# Designing an antibody Fv against a ThiS family protein

The target is a ThiS family protein from Hydrocarboniphaga.

Target sequence: MESMNTITIRFWGITARLAGAEQRVLQLSAGARVADAVEHLRLDATLSGELPRCAYAVGDDMVGLDHPLADGDELSVLPPVSGG

Starting Fv, numbered sequentially along each chain: VH: DVQLQESGPSLVKPSQTLSLTCSVTGDSITSDDWSWIRKFPGNRLEYMGYVNYLGMTYYNPSLKSRISITRDTSKNQYYLDLNSVTTEDTATYYCANLNRGYWGQGTLVTVSA VL: DIVLTQSPATLSVTPGNSVSLSCRASQSISDFLHWYQQKSHESPRLLIKYADELESGIPSRFRGRGRGTRFRLSINSVETEDFGMYFCQQSYDLPYTFGGGTKLEIK

In silico complex, binder last:
Amino acid sequence: MESMNTITIRFWGITARLAGAEQRVLQLSAGARVADAVEHLRLDATLSGELPRCAYAVGDDMVGLDHPLADGDELSVLPPVSGG
Amino acid sequence: DVQLQESGPSLVKPSQTLSLTCSVTGDSITSDDWSWIRKFPGNRLEYMGYVNYLGMTYYNPSLKSRISITRDTSKNQYYLDLNSVTTEDTATYYCANLNRGYWGQGTLVTVSA
Amino acid sequence: DIVLTQSPATLSVTPGNSVSLSCRASQSISDFLHWYQQKSHESPRLLIKYADELESGIPSRFRGRGRGTRFRLSINSVETEDFGMYFCQQSYDLPYTFGGGTKLEIK
């Protein structure tokens, strides 16, 4: 039996423009971490070049790649500040 | 150019809260990320956390129950509170903009009875 | 936490000679490795960003290279102003971490 979590990805700054949307919904296996969501996003060629320098947040908390994701989490993708 | 200046007490007693202010000039704190870093005796550097341009925060898990980073955009300042300090918190504390490589001059805080 | 190991701990050099400093990461950090110089009683000064990007105002005798787990900072023809401490710092994952430093001193 596969257990899946629904994660809302929120794009900020240039990443929203590259994604063509302010958000996306991803389905990830239970136990997934931020790194797993980032790997899914890397499949989008327009985003993949920017993602290596992005930071990530769950809610209002900045998080690392090993941070676990729970069902219903909102994961923000924050580009480098030099771009604003 | 951007300048950062730490201010606060140089001596704090154990169990008290260490509170520091970073005053930023030359740019708005809403345009970048702002960090606190400390250097222990013996030259070991520890990243404590930051507040980003949106006001989101990160705290090093080693400090997470004791640390708070806040900002006041009207004063262009951001703050460090570290509660329940011990002598092991004695260090030079730096505020920093790591994205641009700007650091304050650092302030030595000694925790002693 | 990602551990950065710097070697050697101390490097003695005669001005005019070239040196190379090492920083090794406990896991791959791509090119998210930065180099700082800190002289006595001064704040850290950013030299190299993202392994090999020389910061504005830093002399071209400084050069960074590396990717993954192994990084080096080279100084061609060391000048007397170059003596001091050198730290690597990673920004691949939180918490960011620093190496233990290399002291560059006059021989």

All structures and changes in binding here come from prediction, with nothing measured.

## Around target Met62 and Leu65

The first mutant has methionine in place of VH Tyr58, and glutamine in place of both VL Tyr50 and VL Asp93. The tyrosines touch target Met62 and Arg53, respectively. VL Asp93 lies against target Gly64 and Leu65, near Asp66, and hydrogen-bonds to the Leu65 backbone. With these substitutions, predicted affinity falls. No reliable pose emerges, so the cause is unclear.

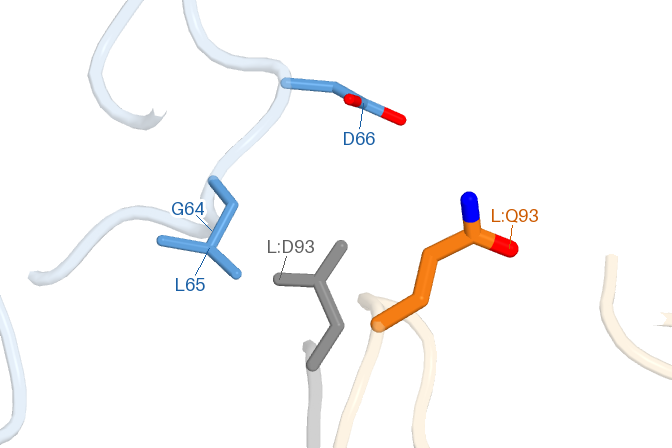
Glutamine in place of VL Asp93, overlaid on the earlier pose by target Gly64, Leu65 and Asp66, with the old side chain gray, the new one orange and the target blue. Dashes in these pictures mark polar contacts in a single prediction; a bond that most other predictions lack is treated as absent in the text.

Next come glutamine in place of VH Tyr50, which touches target Met62, and isoleucine in place of VH Thr57, whose backbone hydrogen-bonds to that of Met62. The computed verdict is a large improvement, making this the running best. VH Gln50 keeps its contact, and VH Ile57 pairs with the backbones of both target Asp60 and Met62. VH Asn52 reaches Met62, VH Met56 trades Met62 for target Ala57 and Leu78, and VH Asp32 eases off target Val81. The loop seems to seat better, though either substitution could be responsible.

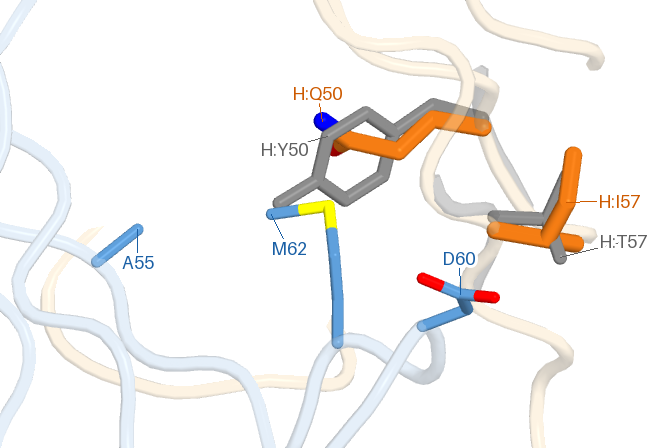
Isoleucine in place of VH Thr57 and glutamine in place of VH Tyr50, with target Ala55, Asp60 and Met62.

VH Asn52 rests on target Met62, while VL Lys49 grazes target Gly84. Given serine and methionine in their respective places, the binder is predicted to bind worse. VH Ser52 hardly reaches Met62 and VL Met49 has no lasting contact, although VH Tyr53 gains a hydrogen bond to the target Pro79 backbone. Serine may simply be too short.

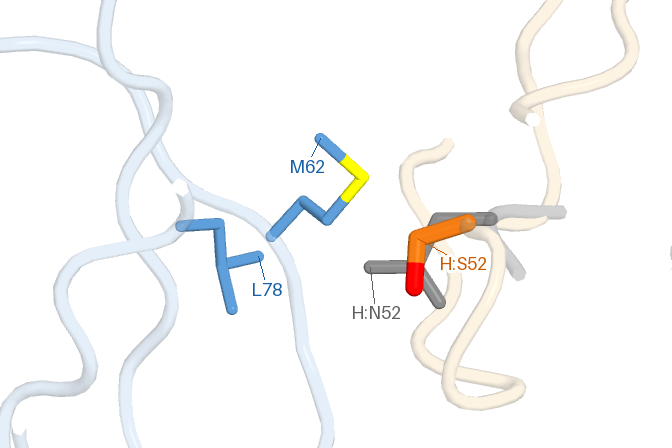
Serine in place of VH Asn52, with target Met62 and Leu78.

Another mutant has phenylalanine in place of VH Tyr58, on target Met62, and asparagine in place of VH Arg100, which has no stable contact. In silico, affinity is about level with the running best, which stays. The ring still meets Met62 and VH Asn100 makes no lasting contact, suggesting the hydroxyl is dispensable.

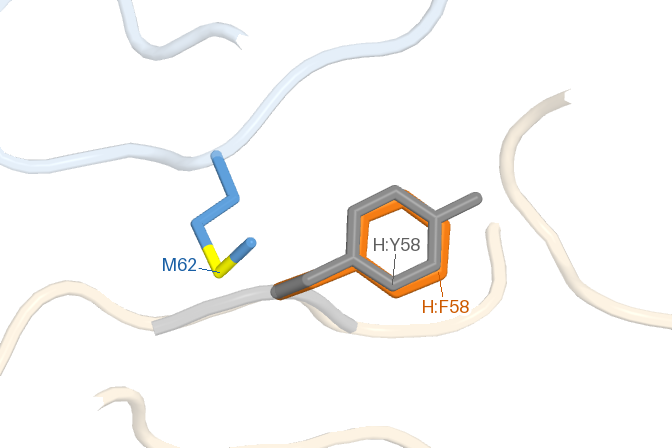
Phenylalanine in place of VH Tyr58, with target Met62.

Phenylalanine in place of VH Tyr58 is then paired with glycine in place of VL Asp93, the partner of target Gly64 and Leu65. Predicted affinity drops. VH Phe58 stays on target Met62, but VL Gly93 loses the Leu65 hydrogen bond. VH Met56 and Ile57 also let go of target Asp60, and new contacts from VH Tyr53 and VL Phe32 apparently cannot compensate. Glycine is the likelier cause, since the previous mutant tolerates phenylalanine.

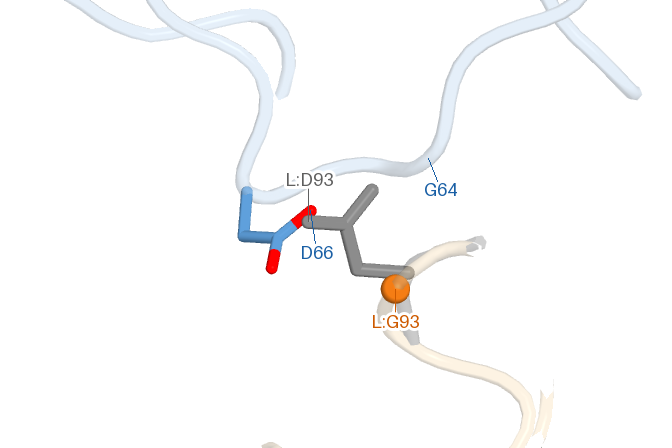
Glycine in place of VL Asp93, with the old binder overlaid on the new pose by target Gly64 and Asp66.

## VH position 56, its neighbors and CDR-L1

VH Met56 lies against target Ala57, Asp60 and Leu78, and VL Phe32 against target Pro52 and Arg53. For asparagine and glutamine in their respective places, the prediction is much weaker binding. The model finds no convincing pose. Polar amides may be poor replacements for these two nonpolar surfaces.

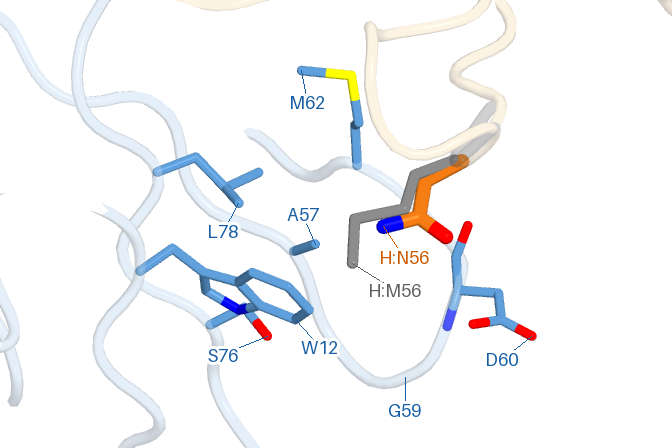
Asparagine in place of VH Met56, overlaid on the earlier pose near target Ala57, Asp60 and Leu78.

The same positions now get lysine in place of VH Met56 and valine in place of VL Phe32, along with asparagine in place of VH Asp33, which brushes target Val81. This binder is expected to bind far better and becomes the running best. VH Lys56 keeps target Ala57 and Asp60, gives up Leu78 and hydrogen-bonds to the Gly59 backbone. VL Val32 keeps both partners, while VH Asn33 has no steady one. VL Asp31 gains a salt bridge to target Arg53, VL Ser30 and Tyr92 reach target Pro52, and VL Asp93 leaves target Gly64 and the like-charged Asp66.

Lysine plausibly offers methionine's reach plus a hydrogen-bond donor, while compact valine may let CDR-L1 approach more closely. Their contributions cannot be separated.

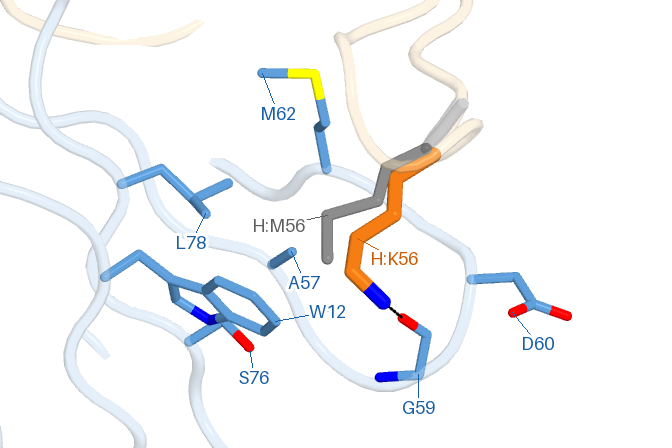
Lysine in place of VH Met56, with target Ala57, Gly59, Asp60 and Leu78.

Next are tryptophan in place of VL Asp31, which salt-bridges to target Arg53, and asparagine in place of VL Asp93, which bonds to target Leu65. Modelled affinity declines sharply, and no dependable pose remains. Tryptophan cannot form that salt bridge, but either lost carboxylate could matter.

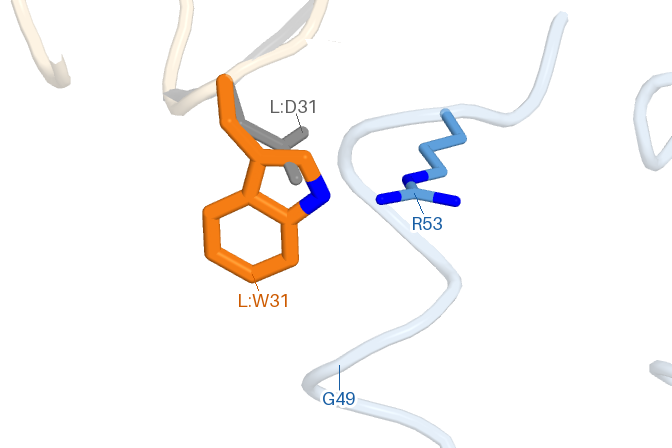
Tryptophan in place of VL Asp31, overlaid on the earlier pose by target Gly49 and Arg53.

VH Ile57 pairs with the target backbone at Asp60 and Met62, and VH Tyr58 covers Met62. With valine and leucine in their respective places, predicted affinity falls. Those contacts survive, and VL Leu94 adds target Gly64, so the contacts don't explain the loss. A flat ring may suit the methionine better.

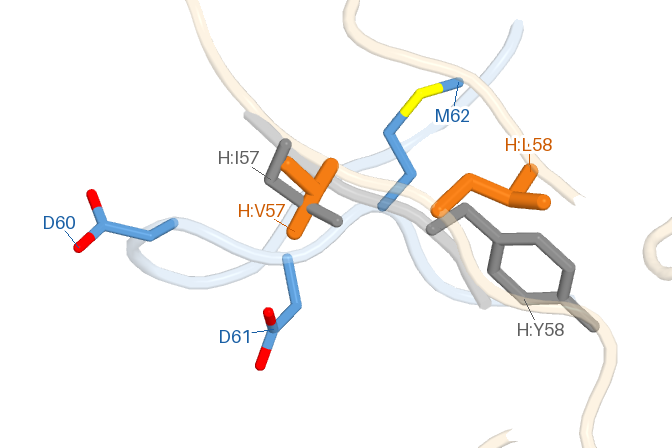
Valine in place of VH Ile57 and leucine in place of VH Tyr58, with target Asp60, Asp61 and Met62.

Another mutant puts threonine in place of VH Asp32, which only grazes target Val81, and glycine in place of VL Asp31, the partner of target Arg53. The computed result is far weaker binding, without a trustworthy pose. Both mutants that remove VL Asp31 fare badly, which points to its salt bridge, though neither isolates it.

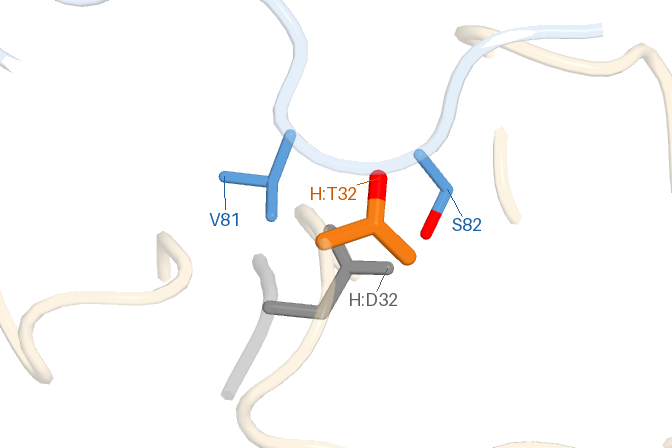
Threonine in place of VH Asp32, with target Val81 and Ser82.

## Target Trp12 and Arg53

VH Leu54 touches target Trp12, VH Tyr58 touches target Met62, and VL Tyr50 touches target Arg53. Given asparagine, glutamine and phenylalanine in their respective places, the binder is expected to bind much worse. Its pose is unresolved. Making two hydrophobic contacts polar could be enough, but the lost VL hydroxyl may contribute.

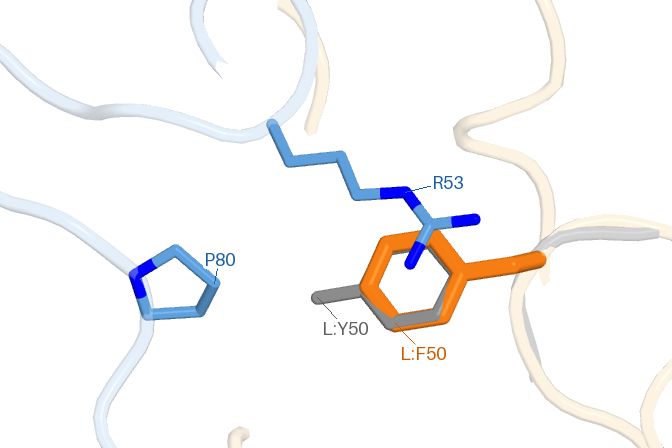
Phenylalanine in place of VL Tyr50, overlaid on the earlier pose by target Arg53 and Pro80.

Two of those sites then receive valine in place of VH Leu54 and leucine in place of VL Tyr50. In silico, affinity declines. Both keep their partners and VH Tyr53 gains target Leu78, but the salt bridge from VL Glu53 to target Arg53 disappears. The tyrosine may help hold that arginine in position.

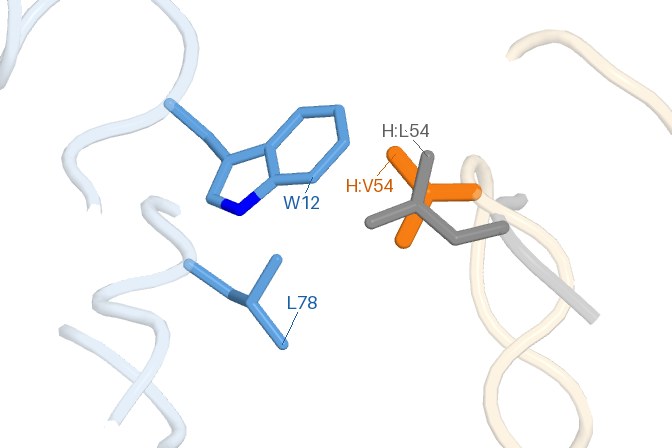
Valine in place of VH Leu54, with target Trp12 and Leu78.

## CDR-L3 and CDR-H2

Next come lysine in place of VH Ser31, which skims target Val81, and serine in place of VL Leu94, which rests on target Met62 and Val63. Predicted affinity drops steeply. VH Lys31 remains peripheral and VL Ser94 only brushes Val63. VH Gln50 loses Met62, and VH Ile57 loses its backbone bonds to Asp60 and Met62. The leucine probably braces this whole patch.

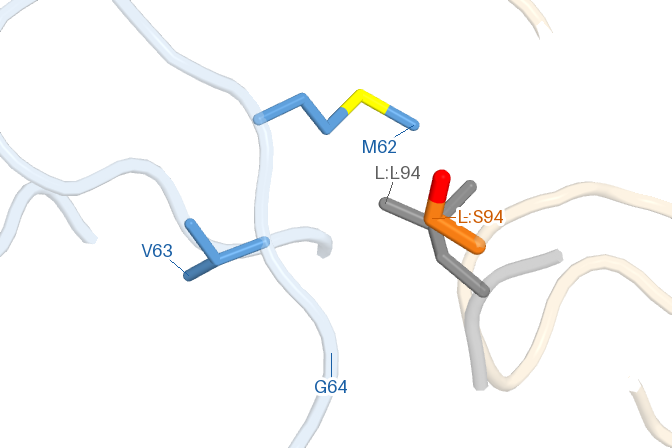
Serine in place of VL Leu94, with target Met62, Val63 and Gly64.

The following mutant has glutamate in place of VH Ile57, phenylalanine in place of VL Tyr50 and threonine in place of VL Tyr92. The originals meet target Asp60 and Met62, Arg53, and Pro52 and Leu65, respectively. The prediction is much weaker binding, with no credible pose. Glutamate near target Asp60 and Asp61 could be repelled, and threonine offers little packing surface, but the cause is unresolved.

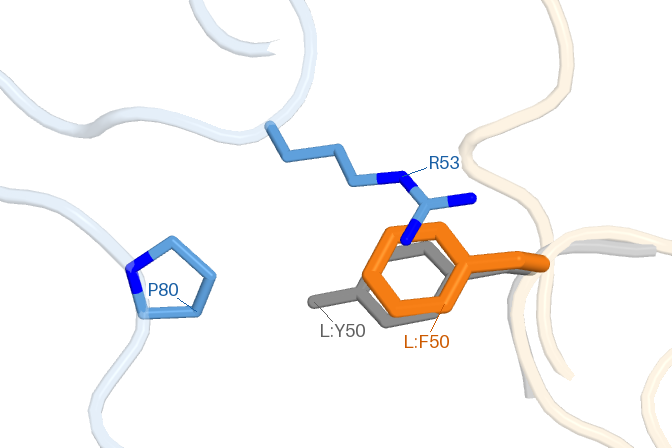
Phenylalanine in place of VL Tyr50, overlaid on the earlier pose with target Arg53 and Pro80.

VH Asn33 has no stable partner, and VH Tyr58 sits on target Met62. With aspartate back in place of the first and phenylalanine in place of the second, the binder is expected to bind better, and this becomes the running best. VH Asp33 makes no steady contact either, and VH Phe58 stays on Met62. The contacts don't explain the gain, and earlier mutants with this phenylalanine show none.

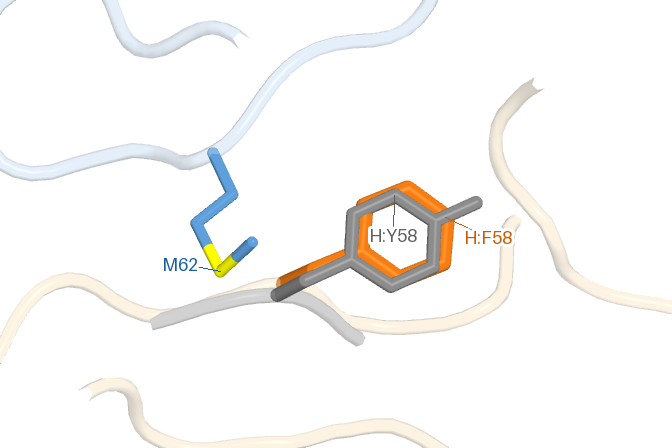
Phenylalanine in place of VH Tyr58, beside target Met62.

Next are alanine in place of VH Tyr53, which lies on target Val81, and leucine in place of VH Phe58, on target Met62. Computed affinity declines greatly, and no firm pose is found. Removing both rings probably strips away too much packing surface.

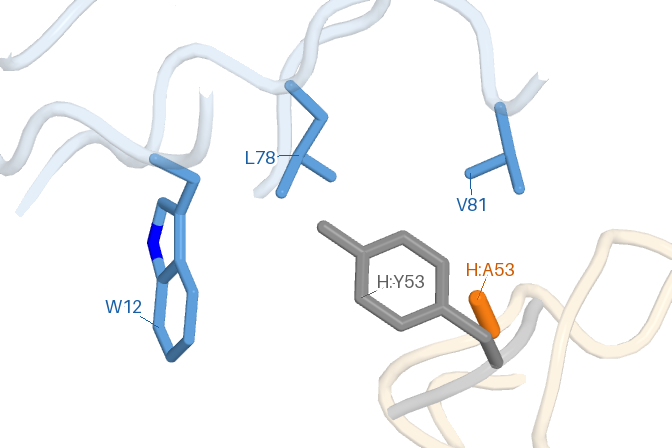
Alanine in place of VH Tyr53, overlaid on the earlier pose by target Trp12, Leu78 and Val81.

VH Leu54 contacts target Trp12, and VL Tyr92 spans target Pro52 and Leu65. With histidine and asparagine in their respective places, predicted affinity falls a long way. Neither newcomer holds a contact, and the binder shifts on the target. These more polar side chains likely fail to anchor the nonpolar spots.

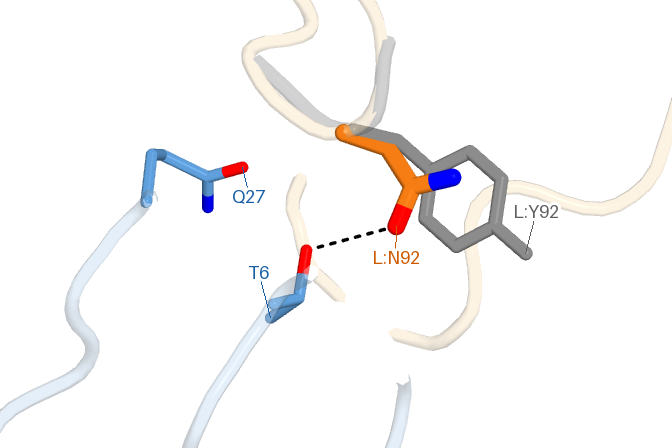
Asparagine in place of VL Tyr92, with the old binder overlaid on the new pose by target Thr6 and Gln27.

## What the target wants from a binder

The best design overall carries VH Gln50, Lys56, Ile57 and Phe58 plus VL Val32, with VH Asp33 restored. It has a confidently modelled interface and is predicted to bind far better than the start.

Final sequence: VH: DVQLQESGPSLVKPSQTLSLTCSVTGDSITSDDWSWIRKFPGNRLEYMGQVNYLGKIFYNPSLKSRISITRDTSKNQYYLDLNSVTTEDTATYYCANLNRGYWGQGTLVTVSA VL: DIVLTQSPATLSVTPGNSVSLSCRASQSISDVLHWYQQKSHESPRLLIKYADELESGIPSRFRGRGRGTRFRLSINSVETEDFGMYFCQQSYDLPYTFGGGTKLEIK

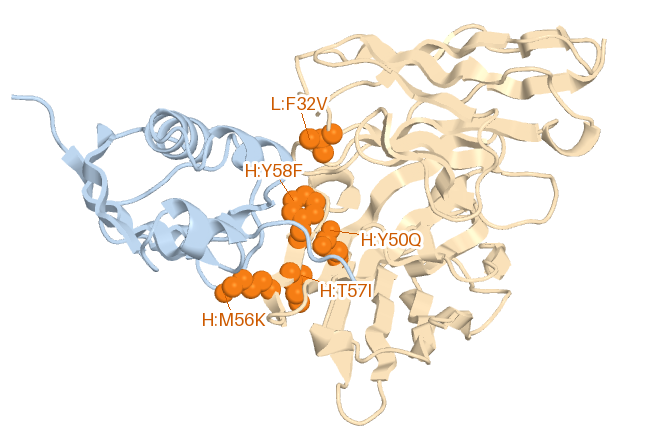
The whole final complex, with the target pale blue, the binder pale orange and side chains that differ from the start as orange spheres.

The predictions favor surrounding target Met62 with VH Gln50, Asn52, an aromatic ring at VH 58 and VL Leu94. Alongside, VH Ile57 pairs with the target backbone and the long VH Lys56 reaches target Gly59. Target Trp12 and Val81 are best served by the nonpolar surfaces of VH Leu54 and Tyr53.

At target Arg53, they favor the acidic VL Asp31 and Glu53, with VL Tyr50 and a compact hydrophobic residue at VL 32. VL Tyr92 covers target Pro52 and Leu65, and VL Asp93 bonds to the Leu65 backbone.

They argue against removing those VL acids, trading the contacting rings for small or aliphatic side chains, or putting polar residues at VH 54, VL 92 or VL 94. Since every mutant combines substitutions, each single-position preference remains an inference.